Side chains at the interface between a nanobody and a LytTR-type domain

The target is an HTH LytTR-type domain-containing protein, and the sequence used here may be a single domain of it. The binding site spans several strands and their neighbouring loops, a surface that mixes basic side chains with aromatic and aliphatic ones.

Target sequence: MMSVALDARNRYEDLDIKKDVIFFRLGAPGLVCFHGTNYNIRKRMTGEQIQELIHDASFFKVGSDCYVNIGRIADIENDRLYFGEKGPESKSLPVSKRNQQTLRSLISSAR

Starting nanobody sequence: EVQLVESGGGVVQPGGSLRLSCAASGFFDSYDPMYWYRQAAGIERELIASIRAGGATYYADSVKGRFTISRDNSENTMYLQMNSLRAEDTGLYYCVKSGNIFFGEIPGNKVWGQGTLVTVSS

Backbone model:
Amino acid sequence: MMSVALDARNRYEDLDIKKDVIFFRLGAPGLVCFHGTNYNIRKRMTGEQIQELIHDASFFKVGSDCYVNIGRIADIENDRLYFGEKGPESKSLPVSKRNQQTLRSLISSAR
Amino acid sequence: EVQLVESGGGVVQPGGSLRLSCAASGFFDSYDPMYWYRQAAGIERELIASIRAGGATYYADSVKGRFTISRDNSENTMYLQMNSLRAEDTGLYYCVKSGNIFFGEIPGNKVWGQGTLVTVSS
């Protein structure tokens, strides 16, 4: 049992996906794992909700089940996407050369 | 709800080798980074190795070239191969991951194992 409890459900159930999420992963049917900088939340979603999510222009598919928030990419370096700090405790994602070219274009046009 | 259990610690002579294991139970996303920390007596916990999505690794200078972190995503298990052990490597070794918030965890918290003791002495 964790020694620290959270206050209200609202803090995490009211997650602003387009602002707070850096990437999400599709898991078992109906389950999506949303990643923030220093946490994740697994949510059950309907097939319709998932289709809306994966087709949202804010997200770009970087792996078979991994979609990155374009607006949260801070840097692309050494075939990895970074979302802030590049230290040993930070999250980062691998990214193909082809996807890097597309992402750089998308980030530039979003100015 | 995630629990981490380390094993493989013990007493070994200088120059010897040990392999630590960390088994994760409960919810686990293989894209979460995982870490090995160690704590010698009277010293703050030190990050010595991490492994991140896609297999990218980090090592502290004090262990680089002697320790190897790896992860078996199919078994939710992380390993630390420790070679060429020195007296300075004596300490309590912790398996660590980023916290989850599904069950009331606070963002930024890490989930820690209980630790496994490594003693390097002649």
């Amino acid at each position: 049992m964790m020694s620290v409890a959270l206050d209200a459900r609202n803090r995490y159930e009211d997650l602003d996906i387009k602002k707070d999420v850096i990437f999400f992963r599709l898991g078992a049917p109906g389950l999506v794992c949303f990643h923030g900088t220093n946490y994740n939340i697994r949510k059950r979603m309907t097939g319709e909700q998932i289709q809306e999510l994966i087709h949202d222009a804010s997200f770009f598919k970087v792996g078979s089940d991994c979609y990155v928030n374009i607006g949260r990419i801070a840097d692309i370096e050494n075939d990895r996407l970074y979302f802030g700090e590049k230290g040993p405790e930070s999250k980062s994602l691998p990214v193909s050369k082809r996807n890097q070219q597309t992402l750089r274009s998308l980030i530039s046009s979003a100015r | 709800e995630v629990q981490l259990v380390e094993s493989g610690g013990g007493v070994v002579q200088p120059g010897g080798s040990l392999r630590l294991s960390c088994a994760a139970s409960g919810f686990f996303d293989s894209y979460d980074p995982m870490y090995w920390y160690r704590q010698a007596a009277g010293i703050e916990r030190e990050l010595i190795a991490s492994i991140r999505a896609g297999g990218a690794t980090y090592y502290a200078d004090s262990v680089k070239g002697r320790f190897t972190i790896s992860r078996d995503n199919s078994e939710n298990t992380m390993y630390l191969q420790m070679n060429s052990l020195r007296a300075e490597d004596t300490g309590l070794y912790y398996c660590v991951k980023s916290g989850n918030i599904f069950f009331g965890e606070i963002p930024g918290n890490k989930v820690w194992g209980q630790g496994t003791l490594v003693t390097v002495s002649s």

All structures and effects on binding described here are computed predictions, not laboratory measurements. Numbering runs sequentially along each chain. Target residues are labelled as such, and all others belong to the binder. Each variant is built on and compared with the incumbent, the best design so far.

At the start, CDR1 sets Y31 against target F23, R25, C66 and L93, while D29 and D32 form salt bridges with target R25 and K91, respectively. CDR2 meets target R80 and P88, and CDR3 lies against target Y12, Y39 and I41.

If S30D+P107Y is introduced, the predicted verdict is little change in binding. In CDR1, D30 turns a faint contact with target R25 into a salt bridge. In CDR3, P107 rests on target Y12 and Y39, whereas tyrosine only grazes target Y39 and N40. The gain and loss may cancel, and the starting design remains the incumbent.

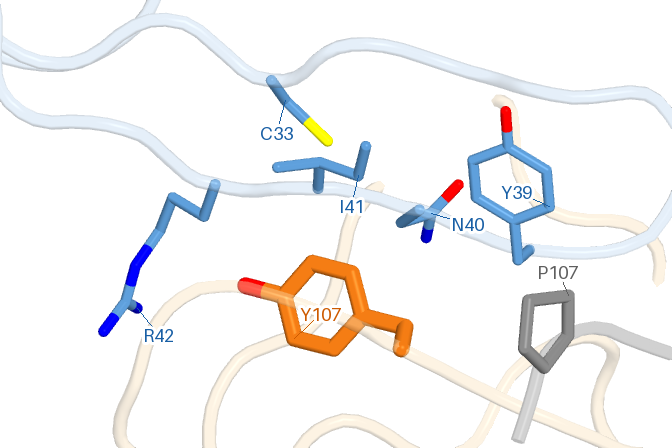
P107Y near target Y39 and N40, with the old binder laid onto the new pose, the old side chain in gray, the new one in orange and target residues in blue. Dashes in these pictures mark polar contacts in a single prediction; only those that persist from model to model count as bonds in the text.

In our computational screen, S98N+N100D is predicted to strengthen binding greatly. Both edits lie in CDR3. N98 reaches target N38, where serine has no steady partner, and D100 brushes target I41 and R42 in addition to N40. An acid near that arginine plausibly helps, although the two edits cannot be separated. Despite losing the contacts of L47 and K110 with target E89, this variant becomes the incumbent.

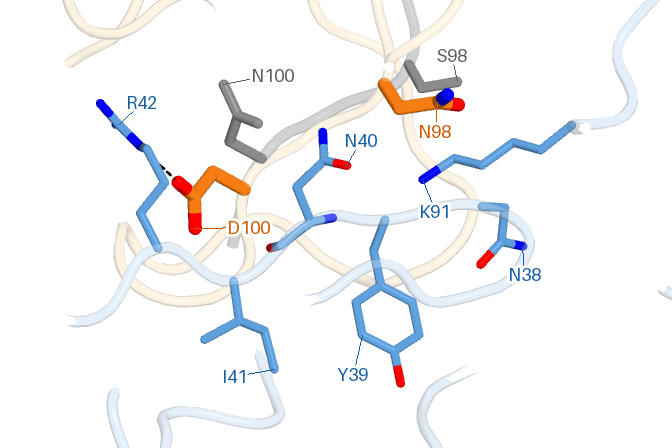
S98N+N100D with target N38, N40, I41 and R42.

The prediction for Y31F reads affinity-neutral. Phenylalanine keeps the contacts with target F23, R25, C66 and L93, suggesting that the hydroxyl is dispensable in this background. The incumbent keeps its tyrosine.

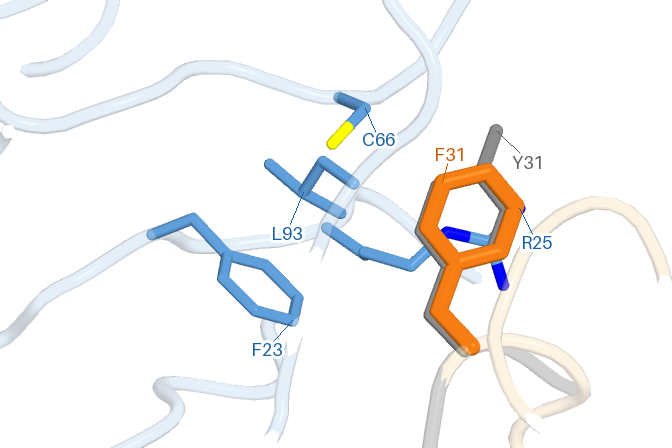
Y31F among target F23, R25, C66 and L93.

Under A53I+F103E, predicted affinity goes up. Position 53 in CDR2 keeps its backbone hydrogen bond to target R80, while position 103 in CDR3 trades packing against target R42 for light contact with target N10 and R42. Nearby, A56 settles against target R80 and F102 against target R42, though hydrogen bonds from S30 and G108 are lost. These contacts do not clearly explain the gain, but added negative charge may suit the basic surface. Both edits are carried forward.

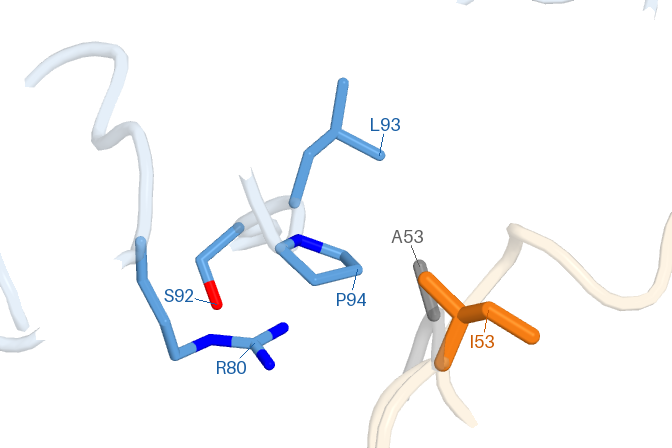
A53I beside target R80, S92, L93 and P94.

If D32W+I101L is introduced, the expected result is severe impairment of binding. The variant cannot be placed reliably on the target, so we reason from the incumbent, which stays. There, D32 touches target H35, hydrogen-bonds to target N40 and pairs with target K91. Burdening that polar network with tryptophan seems more disruptive than exchanging isoleucine for leucine against target Y39 and I41.

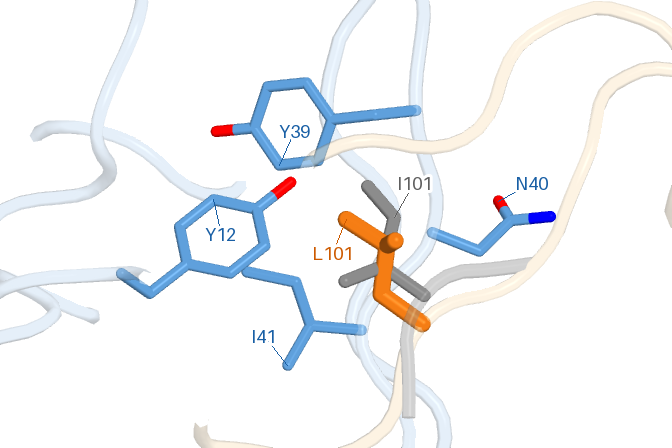
I101L near target Y12, Y39, N40 and I41.

D32Y+A56Q+E103R is predicted to weaken binding sharply, and again no dependable complex emerges. A second aromatic replacement for D32 adds to the suspicion that the small acid matters. However, R103 would also put positive charge near target R42, and Q56 replaces a residue that leans on target R80, so the blame may be shared. None of these edits is kept.

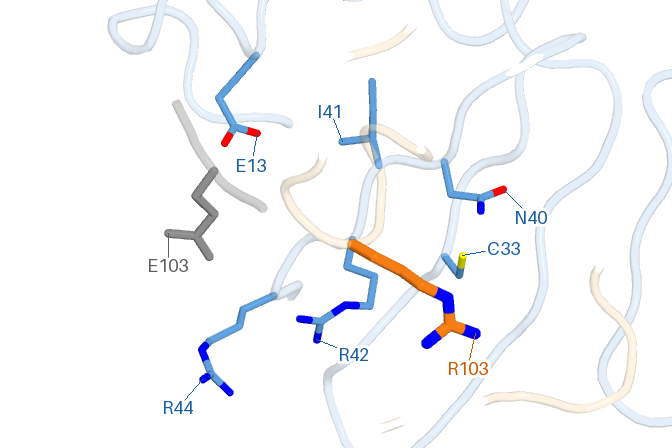
E103R near target R42 and R44, with the variant laid onto the earlier design's pose.

The computed annotation for R52Y+I101P+I106P is affinity-reducing. In CDR2, R52 hydrogen-bonds to the backbone of target P88 and S90, and tyrosine keeps only the first bond. The backbone of I101 pairs with those of target N40 and R42. Proline, which has no amide hydrogen to donate, loses the bond to target N40 along with the isoleucine's packing. Position 106 has no steady contact in either form. The incumbent stands.

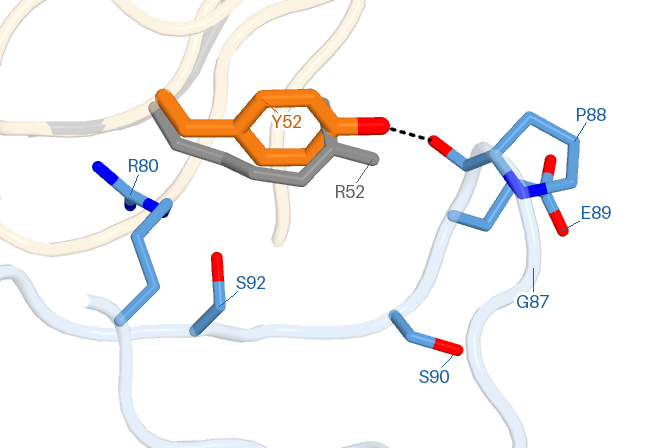
R52Y beside target G87, P88, E89 and S90.

Under Y31F+N98D, modelled affinity falls steeply, and the variant's position on the target is uncertain. Because Y31F alone is neutral in an earlier background, suspicion falls on placing a charge where N98 meets target N38, though the edits may also act together. Neither is kept.

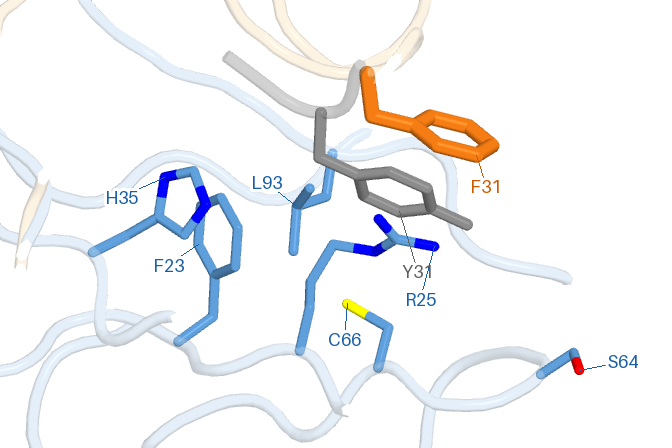
Y31F near target F23, R25, C66 and L93, with the variant laid onto the earlier design's pose.

If F27Q+A56E+I101E is introduced, the predicted verdict is improvement. In CDR1, Q27 replaces packing against target R42 with a hydrogen bond. Where A56 simply leans on target R80, E56 adds a salt bridge to it, packs against target Y82 and hydrogen-bonds to target Y82 and S92. E101 gives up side-chain packing but preserves both backbone bonds. The network around E56 is the most persuasive explanation, though it is not tested alone. This variant is the new incumbent.

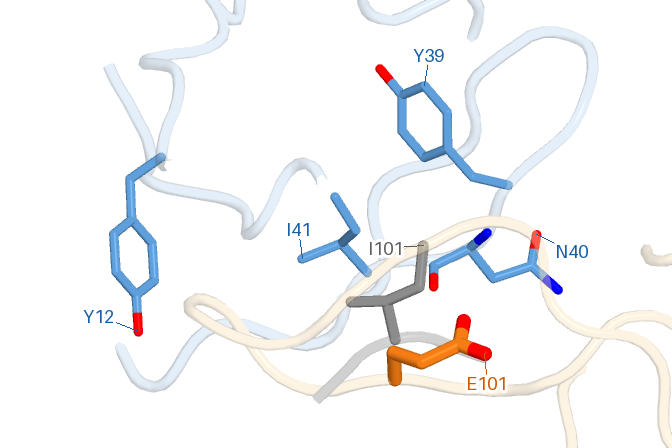
I101E near target Y12, Y39, N40 and I41.

In our screen, G54F is predicted to weaken binding. This CDR2 glycine skims target R80 and P94, and phenylalanine sits more firmly on that proline. Added packing does not explain a loss, so perhaps the loop needs glycine's backbone freedom. G54 stays.

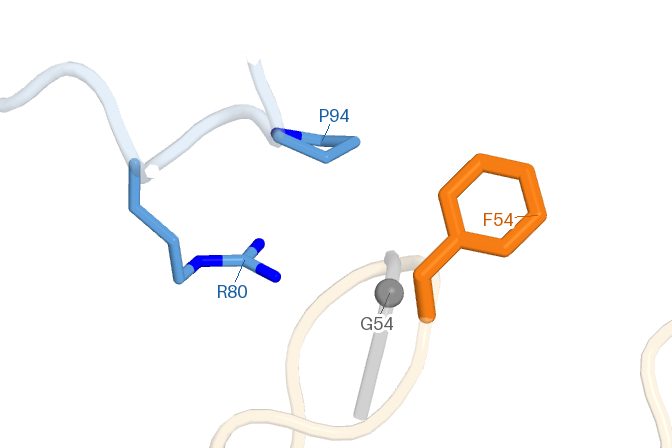
G54F beside target R80 and P94.

The computed annotation for D29P+E103G is strongly affinity-reducing, with no trustworthy structure of the complex. In the incumbent, D29 pairs with target R25, touches target C33 and hydrogen-bonds to target H35, while E103 now forms a salt bridge with target K43 and contacts target M2 and S3. Removing either acid could hurt, as could stiffening one loop and loosening the other. The incumbent is unchanged.

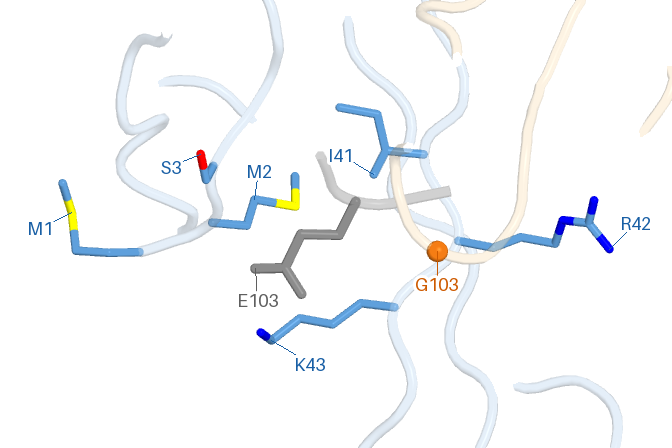
E103G near target M2, S3, R42 and K43, with the variant laid onto the earlier design's pose.

Under Y31D, predicted affinity drops sharply. Aspartate gains a salt bridge with target R25 but loses the ring's contacts with target F23 and C66. This single edit suggests that a new charge pair cannot replace aromatic packing on this largely nonpolar patch. Y31 is retained.

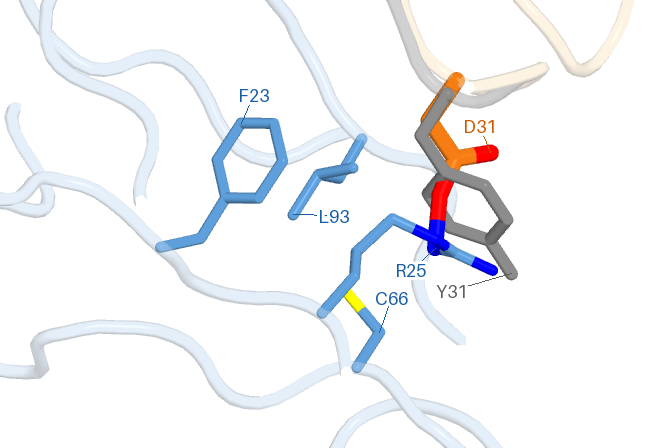
Y31D among target F23, R25, C66 and L93.

If E101Y+F102W is introduced, binding is expected to stay about the same. Y101 keeps both backbone bonds and adds packing against target Y39, while W102 extends beyond target R42 to target L31 and R44. The extra contacts bring no evident benefit, and the incumbent stays. With glutamate and tyrosine both tolerated, position 101 seems to work mainly through its backbone.

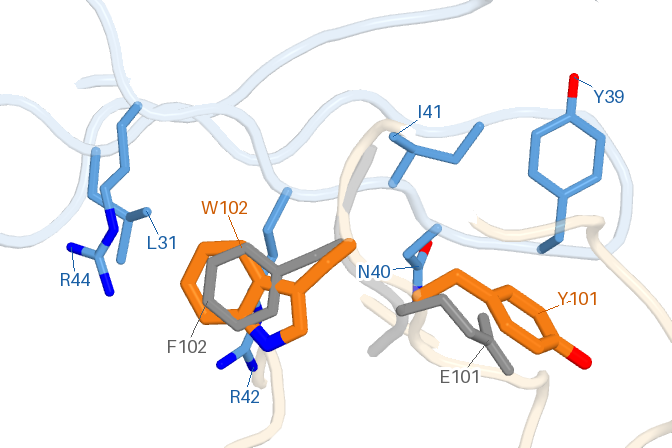
E101Y+F102W with target L31, Y39, R42 and R44.

D100N+E103W+G104I is predicted to weaken binding greatly. N100 still touches target R42 but lacks the aspartate's hydrogen bonds. W103 loses the salt bridge with target K43 and the backbone pairing with target R42, and I104 loses glycine's backbone bond to target S3. P107 also leaves target Y39 and I41, suggesting that less charge and more bulk together unseat CDR3. The variant is set aside.

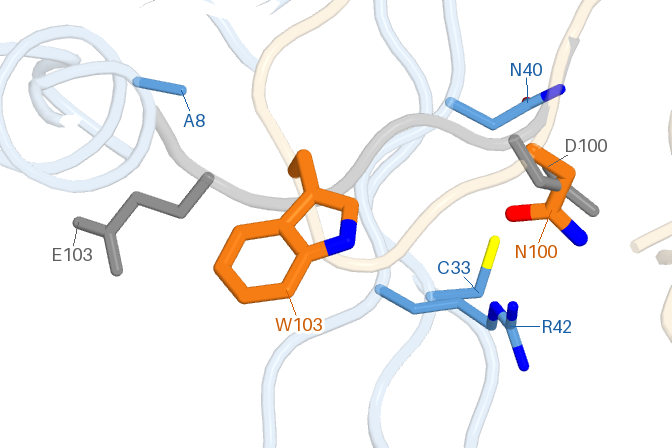
D100N+E103W near target A8, C33, N40 and R42, with the old binder laid onto the new pose.

The prediction for G108E reads affinity-enhancing. This CDR3 glycine grazes target N38 and Y39, whereas glutamate has no steady partner, so direct contact does not explain the gain. Elsewhere, N98 regains target N38 and the hydrogen bonds around target N40 rearrange. A shift in the loop or longer-range attraction to the basic surface may be responsible. This variant becomes the incumbent.

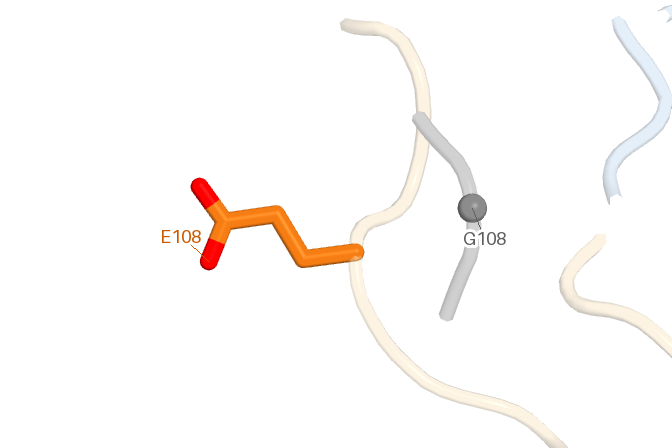
G108E, with the old binder laid onto the new pose and no target residue close enough to draw.

Under Q27Y, modelled affinity holds steady. Both side chains rest against target R42, and the added contacts of D32 with target N40 and F102 with target L31 make no clear difference. Position 27 appears tolerant, and the incumbent keeps Q27.

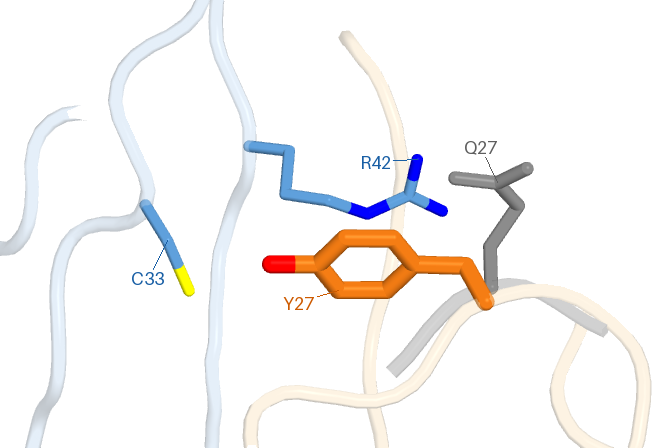
Q27Y beside target C33 and R42.

If Y31F+E56L+F102W is introduced, the predicted verdict is severe impairment. Leucine still touches target R80 but loses the salt bridge and the hydrogen bonds to target Y82 and S92. W102 again reaches target L31 and R44, while F31 this time loses steady contact with its patch. Since both aromatic edits appear in neutral variants, E56L is the likeliest cause, though the disengaged F31 may contribute. The incumbent stands.

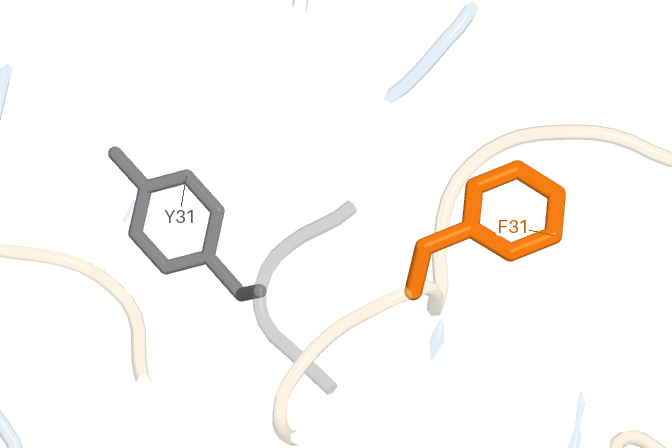
Y31F, with the old binder laid onto the new pose and no target residue close enough to draw.

In our screen, D29G+Y35F is predicted to weaken binding sharply. Glycine gives up all of D29's contacts with target R25, C33 and H35. Also in CDR1, F35 still lies against target E89 but, lacking a hydroxyl, cannot hydrogen-bond to its backbone. Either loss could matter, and neither edit is kept.

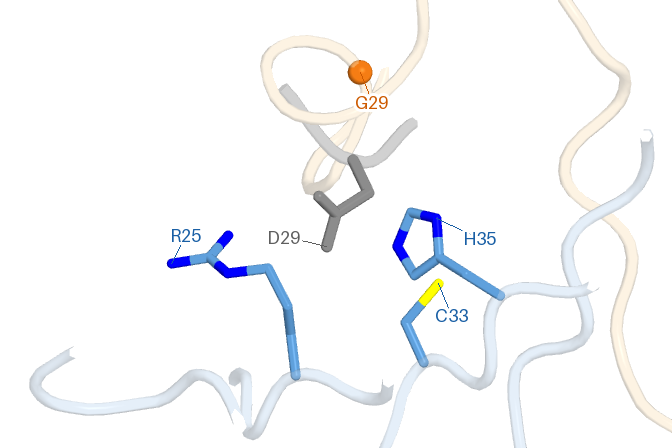
D29G beside target R25, C33 and H35.

The best design overall carries F27Q+A53I+A56E+S98N+N100D+I101E+F103E+G108E. It is predicted to bind far better than the start, and its interface is modelled with confidence.

Final nanobody sequence: EVQLVESGGGVVQPGGSLRLSCAASGQFDSYDPMYWYRQAAGIERELIASIRIGGETYYADSVKGRFTISRDNSENTMYLQMNSLRAEDTGLYYCVKNGDEFEGEIPENKVWGQGTLVTVSS

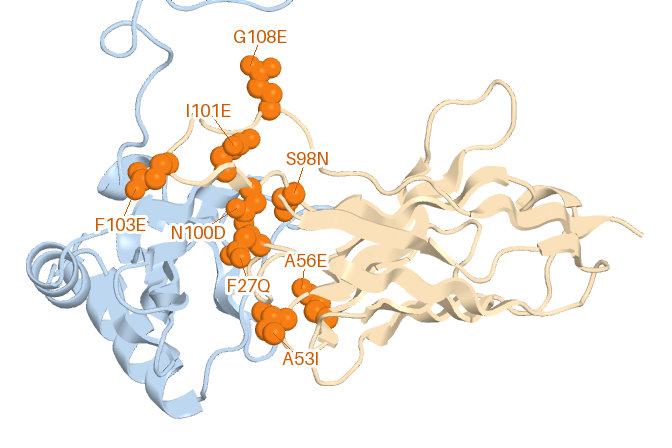
The final complex, with the target in pale blue, the binder in pale orange and side chains that differ from the start as orange spheres.

For this target, the predictions favor acids facing its basic residues: D29 at target R25, D32 at target K91, E56 at target R80, D100 at target R42 and E103 beside target K43. Support for these comes from combined edits, so their individual shares are uncertain. Single edits argue for an aromatic ring at 31, glycine at 54 and glutamate at 108. The favored design also holds the target loop from G87 to S90 through hydrogen bonds from Y35, Y37, S50 and R52, sets a neutral amide at 98 against target N38, and pairs the CDR3 backbone with target N40 and R42.

Positions 27, 101 and 102 appear to allow some variety, although larger rings there bring no predicted gain. The predictions argue against removing the interface acids, putting bulky aromatics at 32, 54 or 103, interrupting the paired backbone with proline, or trading the ring at 31 for one more salt bridge.